# Designing a minibinder against a Corynebacterium callunae HIT family hydrolase

This site on the HIT family hydrolase from Corynebacterium callunae mixes two kinds of chemistry. Hydrophobic side chains lie beside loops that present acidic groups and bare backbone, so a binder must cover the greasy surface without leaving nearby polar atoms short of partners. All structures and binding effects here are computed rather than measured, and may be mistaken.

Target sequence: MASVFTKIINGELPGRFVYRSENVVAFLSIEPLTYGHTLVVPVAEVDRWTDLPQGIWAEVNEAAQLIANAIMKAFDAPRCGYIIAGFDVPHTHIHLFPTDKMADYNFANALAADATDPAKMDDAAARIAQALEGLVD

Starting binder, a 73-residue minibinder: SEEEIAEILLEILLELLKKGVSPEEIYEIMKPYAREYGKDVFYKMIELMVERGKQSYKGLVILLKVLEAAEKQ

The binder approaches through helix 3, helix 4 and the loop between them. Helix 4 lies against the target's N-terminal residues and a hydrophobic patch that includes Val4, Phe5, Ile30 and Leu39. Helix 3 meets the target's Pro14, and the connecting loop reaches the target's Ala113 and Asp114. Each trial mutates the best design so far and is compared with it.

## Helices 3 and 4 against the target's loops

The first trial changes the binder's Val61 to Thr, in helix 4. Versus the starting design, this variant is probably the stronger binder. Valine packs against the target's Val89, whereas threonine hydrogen-bonds to the backbone of neighboring Asp88. The binder's Tyr57 also gains a backbone hydrogen bond with the target's Glu31. Threonine keeps valine's branched shape while adding a hydroxyl, which plausibly suits a loop with exposed backbone. Thr61 is carried forward.

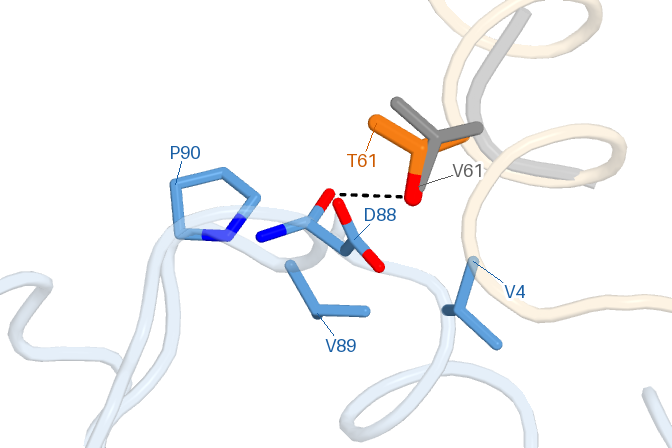
Val61 to Thr near the target's Asp88 and Val89, with the old side chain in gray, the new one in orange and target residues in blue. These views use one predicted model apiece and draw its polar contacts as dashes; the discussion ignores those that don't recur across predictions.

Next, the binder's Val50 goes to Ala in helix 3. With alanine in place, predicted binding falls sharply. Valine rests on the target's Pro14, but the variant has no reliable docked arrangement to inspect. A lone methyl is probably too short to cover the proline ring, so Val50 stays.

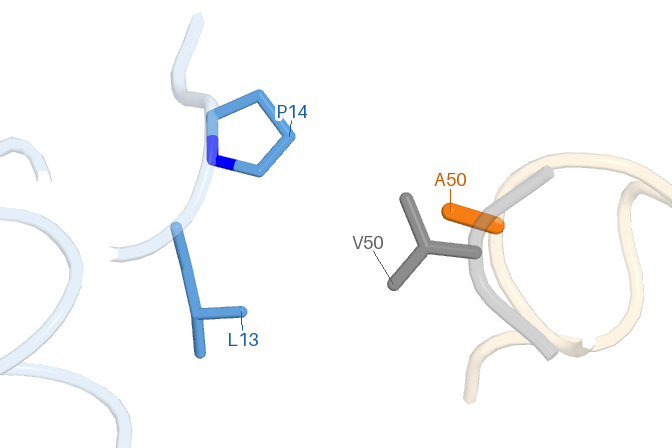
Val50 to Ala beside the target's Leu13 and Pro14.

One helical turn away, the binder's Ile46 is changed to Thr, which the calculations predict will weaken binding. Isoleucine only grazes the target's Leu13, and threonine makes no lasting contact. The binder's Lys54 also stops packing against the target's Asp114. So faint a contact hardly explains the loss; isoleucine may instead help hold helix 3 in position. It is retained.

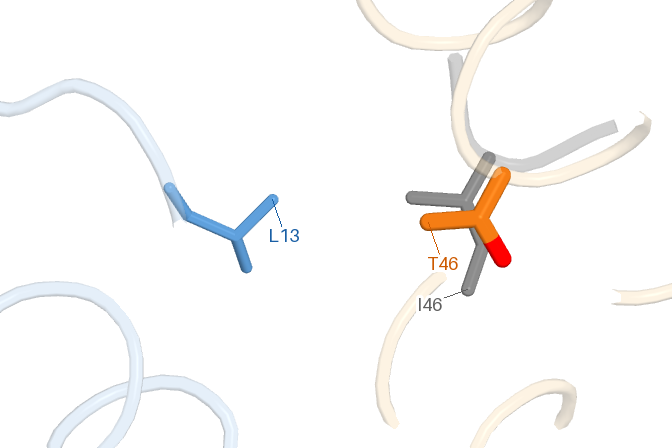
Ile46 to Thr near the target's Leu13.

## The hydrophobic patch and the connecting loop

After the mutation of Tyr57 to Leu, in the binder's helix 4, the interface is plausibly far less stable. Tyrosine packs against the target's Val4, Phe5, Ile30, Leu39 and Val89, and hydrogen-bonds with the backbone at Ile30 and Glu31. With leucine, the model cannot place the binder with confidence. Hydrophobicity alone seems insufficient, since leucine lacks the ring's reach and flat face. The mutation is dropped.

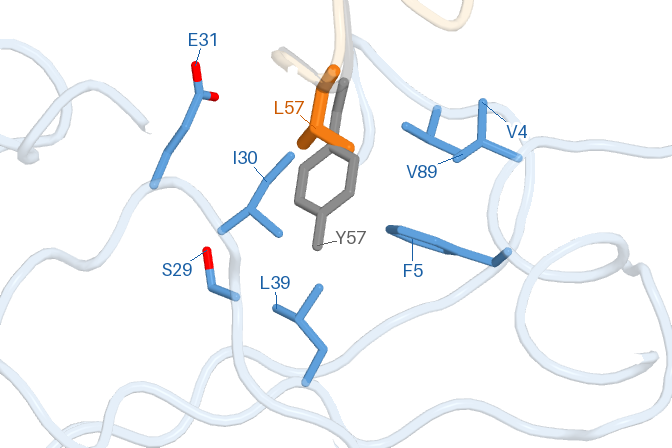
Tyr57 to Leu among the target's Val4, Phe5, Ile30, Leu39 and Val89.

The following trial takes the binder's Tyr57 to Arg, and predicted affinity is severely compromised. Again no dependable complex emerges. Arginine has length and hydrogen-bond donors, but it would put a flexible, charged group among the nonpolar side chains that tyrosine covers, probably at a high cost in lost hydration. Tyr57 stays.

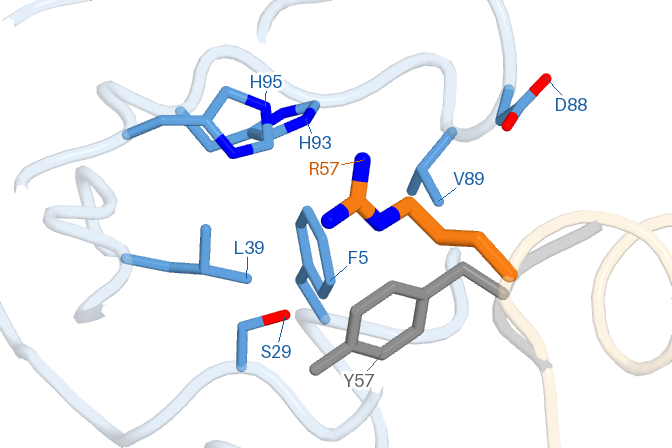
Tyr57 to Arg, laid onto the earlier design's pose, near the target's Phe5, Leu39, Asp88 and Val89.

For Gln55 to Met, in the binder's connecting loop, the computed verdict is an improved binder. Glutamine lies against the target's Ile30 and Ala113; methionine keeps Ile30 and trades Ala113 for Pro14. A flexible nonpolar chain likely suits these hydrophobic neighbors better than an amide does. The gain comes even though the binder's Lys54 loses its salt bridge to the target's Asp114, and Tyr57 its backbone bond to the target's Glu31. Met55 is carried forward.

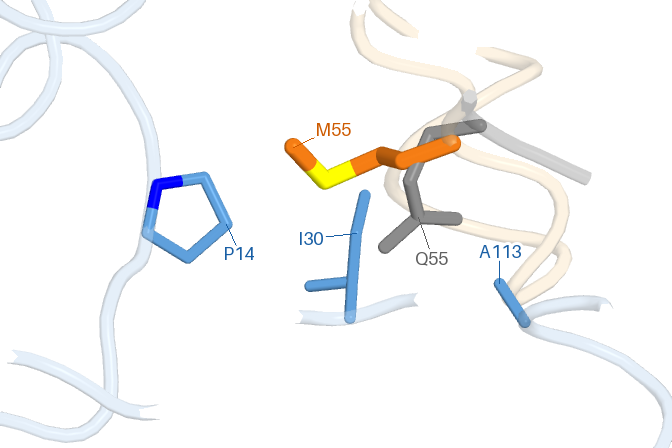
Gln55 to Met with the target's Pro14, Ile30 and Ala113.

Farther along helix 4, the binder's Glu68 becomes Gln. Versus the best design so far, this variant is probably an equally good binder. Both residues pack against the target's Met1, but only glutamate hydrogen-bonds to its backbone. That bond and the negative charge appear to matter little, perhaps because water competes well at this edge. Glu68 is kept.

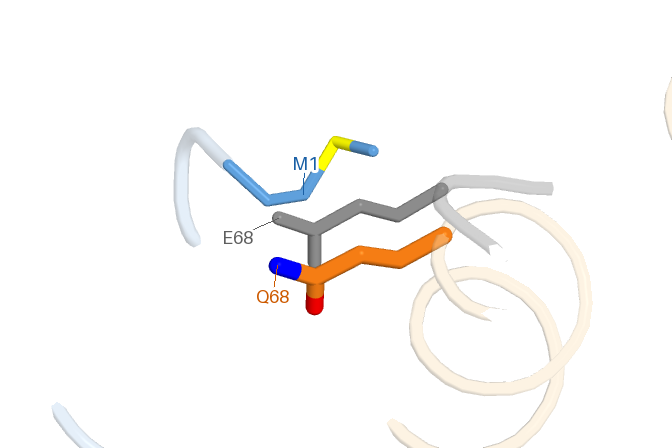
Glu68 to Gln beside the target's Met1.

The binder's Tyr57 to Leu is then tried on the design carrying Met55, and predicted binding falls steeply. Tyrosine here still spans the patch and bonds to the backbone of the target's Ile30, while leucine again leaves the docking uncertain. The neighboring methionine evidently cannot make up for the ring, and tyrosine remains.

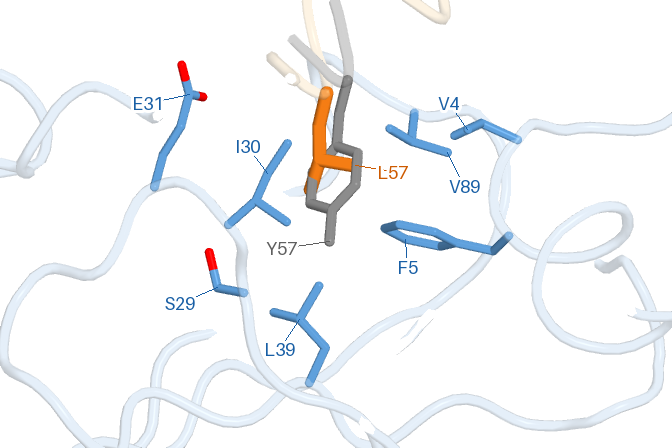
Tyr57 to Leu in the Met55 design, with the target's Val4, Phe5, Ile30, Leu39 and Val89.

Back in the binder's loop, Gly53 to Asn is predicted to strengthen binding. Glycine makes a backbone-to-backbone hydrogen bond with the target's Asp114. Asparagine preserves it and adds a bond to the backbone of the target's Ala113. Asparagine tolerates many of the turn conformations that favor glycine, so it probably adds a polar contact without distorting the loop. Asn53 is carried forward.

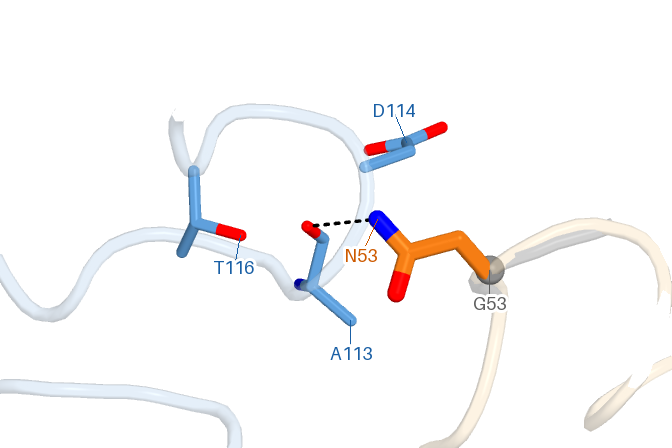
Gly53 to Asn near the target's Ala113, Asp114 and Thr116.

## The target's N-terminus and the binder's outer helices

A combined trial changes the binder's Asn53 to Gly, Met55 to Arg and, in helix 4, Leu64 to Met. The resulting interface is plausibly much less stable, and no trustworthy pose is found. At stake are asparagine's bond to the target's Ala113, methionine's packing on Pro14 and Ile30, and leucine's on Met1, Val4 and Lys7. Earlier designs dock with Gly53, so that reversal is unlikely to be the whole cause. A charge at position 55 is a reasonable suspect, but it is not tested alone. All three mutations are discarded.

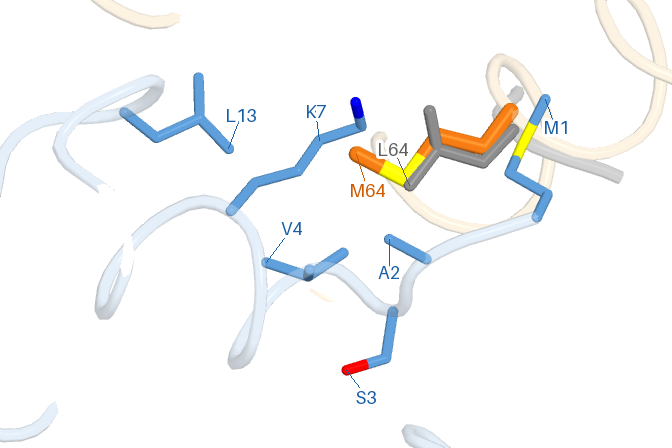
Leu64 to Met, one of the trial's mutations, near the target's Met1, Val4 and Lys7.

With Glu3 to Arg, in the binder's helix 1, predicted affinity is essentially unaltered. Neither residue makes steady contact with the target, which probably explains why even a charge reversal passes unnoticed. Glu3 stays.

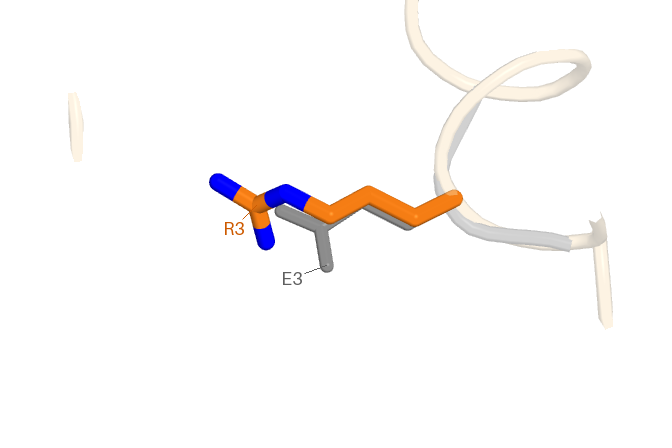
Glu3 to Arg, with no target residue close enough to be drawn.

The next trial combines Lys31 to Leu and Glu36 to Lys, both in the binder's helix 2, with Leu64 to Tyr. The modelled verdict is an improved binder. Positions 31 and 36 stay clear of the target, while Tyr64 covers the same target residues as leucine: Met1, Val4 and Lys7. A broader ring might cover them more fully, but the helix 2 mutations could act through the fold or overall charge, so credit cannot be assigned. The binder's Tyr57 loses its hydrogen bond to the target's Ile30, suggesting that this bond is dispensable. All three mutations are carried forward.

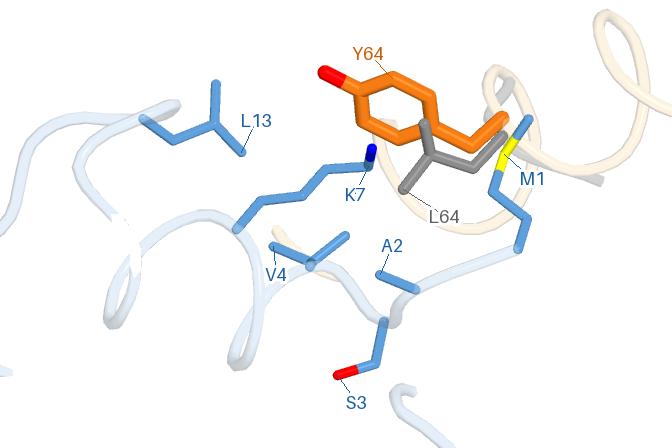
Leu64 to Tyr, one of the trial's mutations, against the target's Met1, Val4 and Lys7.

The binder's Glu68 then goes to Asp, giving what is probably as good a binder as the best design so far. The shorter acid still packs against the target's Met1, as glutamate does. Together with the glutamine result, this suggests a position tolerant of different polar residues. Glu68 remains.

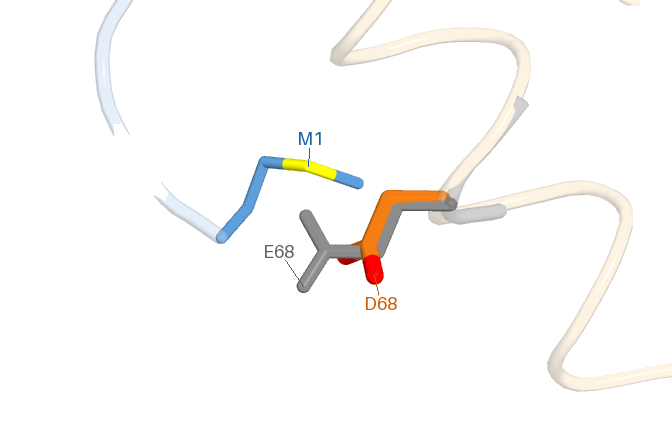
Glu68 to Asp beside the target's Met1.

Another trial changes the binder's Ile46 to Leu, Lys54 to Gln and Tyr64 to Phe. With these in place, predicted binding drops a long way. Leu46 packs more firmly on the target's Leu13, and Gln54 only brushes Asp114. Phe64 keeps the target's Lys7 but leaves Met1 and Val4 for Leu13.

Other contacts shift too. The binder's Met55 loses the target's Ile30, and Asn53 gains packing on Ala113. The binder's Tyr57 gives up the target's Ile8 while regaining Val89 and the bond to Ile30. The binder may be settling into a poorer fit despite its new contacts, though no single mutation can be blamed. None is kept.

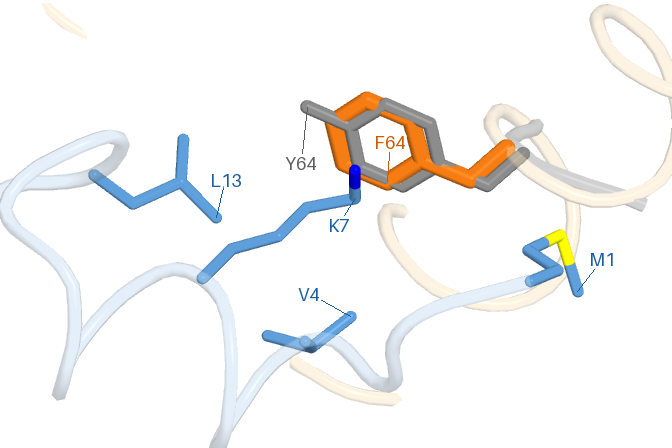
Tyr64 to Phe, one of the trial's mutations, with the target's Met1, Val4, Lys7 and Leu13.

## The patch and its periphery

The binder's Tyr57 to His is predicted to weaken binding, though the complex still docks. Histidine retains the target's Val4, Phe5, Ile8 and Ile30 but misses Leu39, and the binder's Thr61 loses its bond to the target's Asp88. Set beside leucine and arginine, this suggests that an aromatic ring preserves the pose, while a smaller, more polar ring fills the patch less well. Tyr57 is retained.

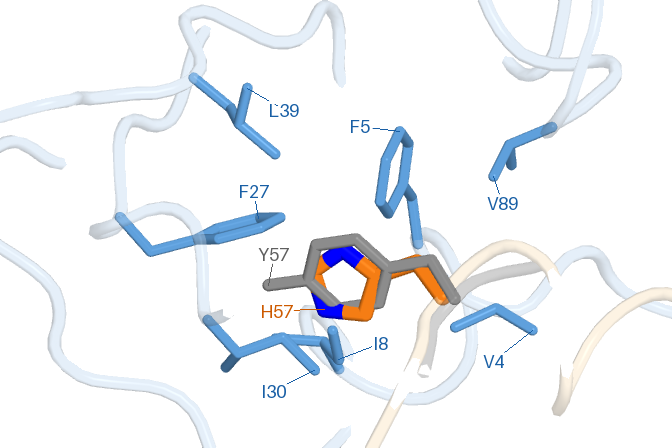
Tyr57 to His among the target's Val4, Phe5, Ile8, Ile30 and Leu39.

After Ile29 to Val, in the binder's helix 2, the interface is plausibly as stable as before. Neither side chain engages the target. The bond from the binder's Thr61 to the target's Asp88 disappears without an evident penalty, for reasons the contacts do not reveal. Ile29 stays.

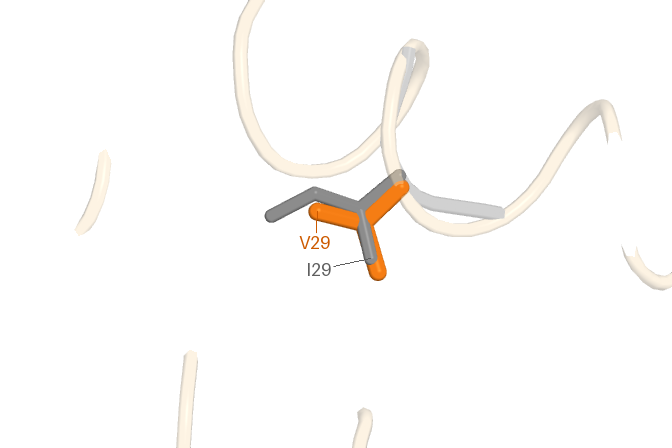
Ile29 to Val, with no target residue near enough to be shown.

For Asp40 to Glu, in the binder's helix 3, expected affinity is about the same. The mutation conserves charge at a position with no steady target contact. The Thr61 hydrogen bond lapses here too, so it may be marginal in this design. Asp40 is kept.

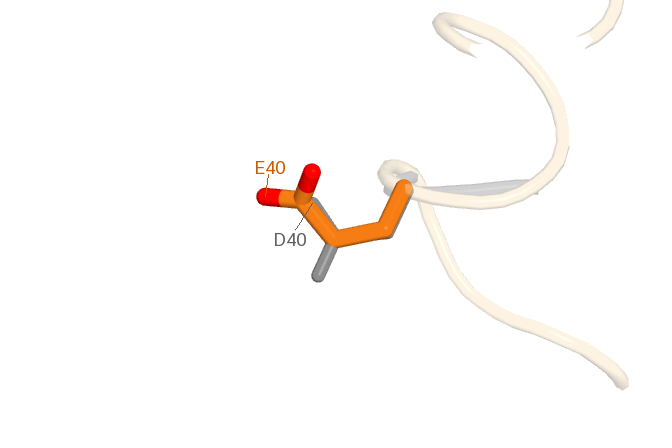
Asp40 to Glu, with no target residue within drawing range.

Lys54 to Gln, now made alone in the binder's loop, is predicted to give an equivalent binder. Both residues only skim the target's Ala113 and Asp114, and the binder's Lys58 picks up a salt bridge to the target's Asp88 with no net benefit. The earlier combined loss therefore probably involves Leu46, Phe64 or an interplay among the mutations. Lys54 stays.

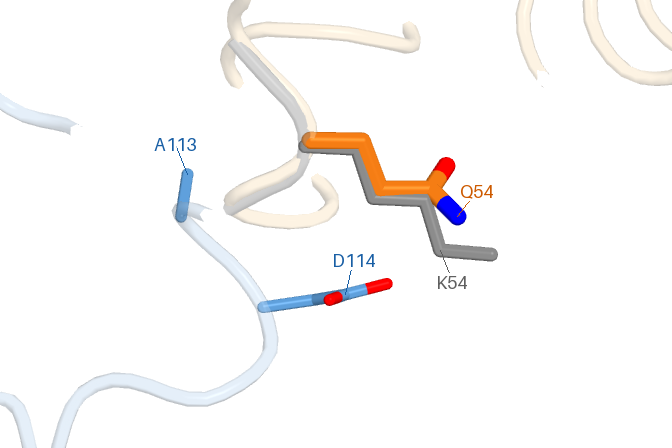
Lys54 to Gln near the target's Ala113 and Asp114.

## The assembled interface

The overall best design carries Lys31 to Leu, Glu36 to Lys, Gly53 to Asn, Gln55 to Met, Val61 to Thr and Leu64 to Tyr. It is predicted to bind far better than the starting design, with a confidently modelled interface.

Final binder sequence: SEEEIAEILLEILLELLKKGVSPEEIYEIMLPYARKYGKDVFYKMIELMVERNKMSYKGLTILYKVLEAAEKQ

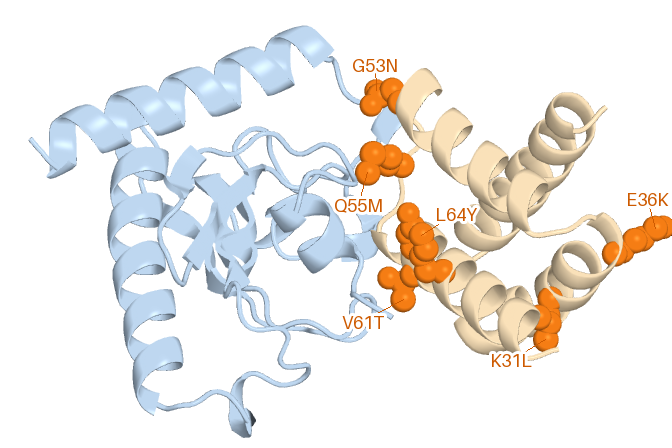
The whole final complex, with the target in pale blue, the binder in pale orange and the side chains that differ from the start as orange spheres.

## What this target wants

The predictions favor a hydrophobic center built on the binder's Tyr57, whose large ring covers the target's Val4, Phe5, Ile8, Ile30 and Leu39. They also favor nonpolar side chains around the target's Pro14: valine at binder position 50, and methionine at 55, which reaches Ile30 too. Along helix 4, Leu60 and Tyr64 cover the target's N-terminal residues, although tyrosine's advantage at 64 is seen only in combination.

At the rim, the models prefer small, neutral polar residues that bond to the target's backbone, with Asn53 at Ala113 and Asp114, and Thr61 at Asp88. Salt bridges seem to count for little, and the single mutations tried at binder positions 3, 29, 40, 54 and 68 leave predicted binding level. The predictions argue against shrinking Val50, putting threonine at 46, or replacing Tyr57 with an aliphatic residue, a charged one or a smaller ring.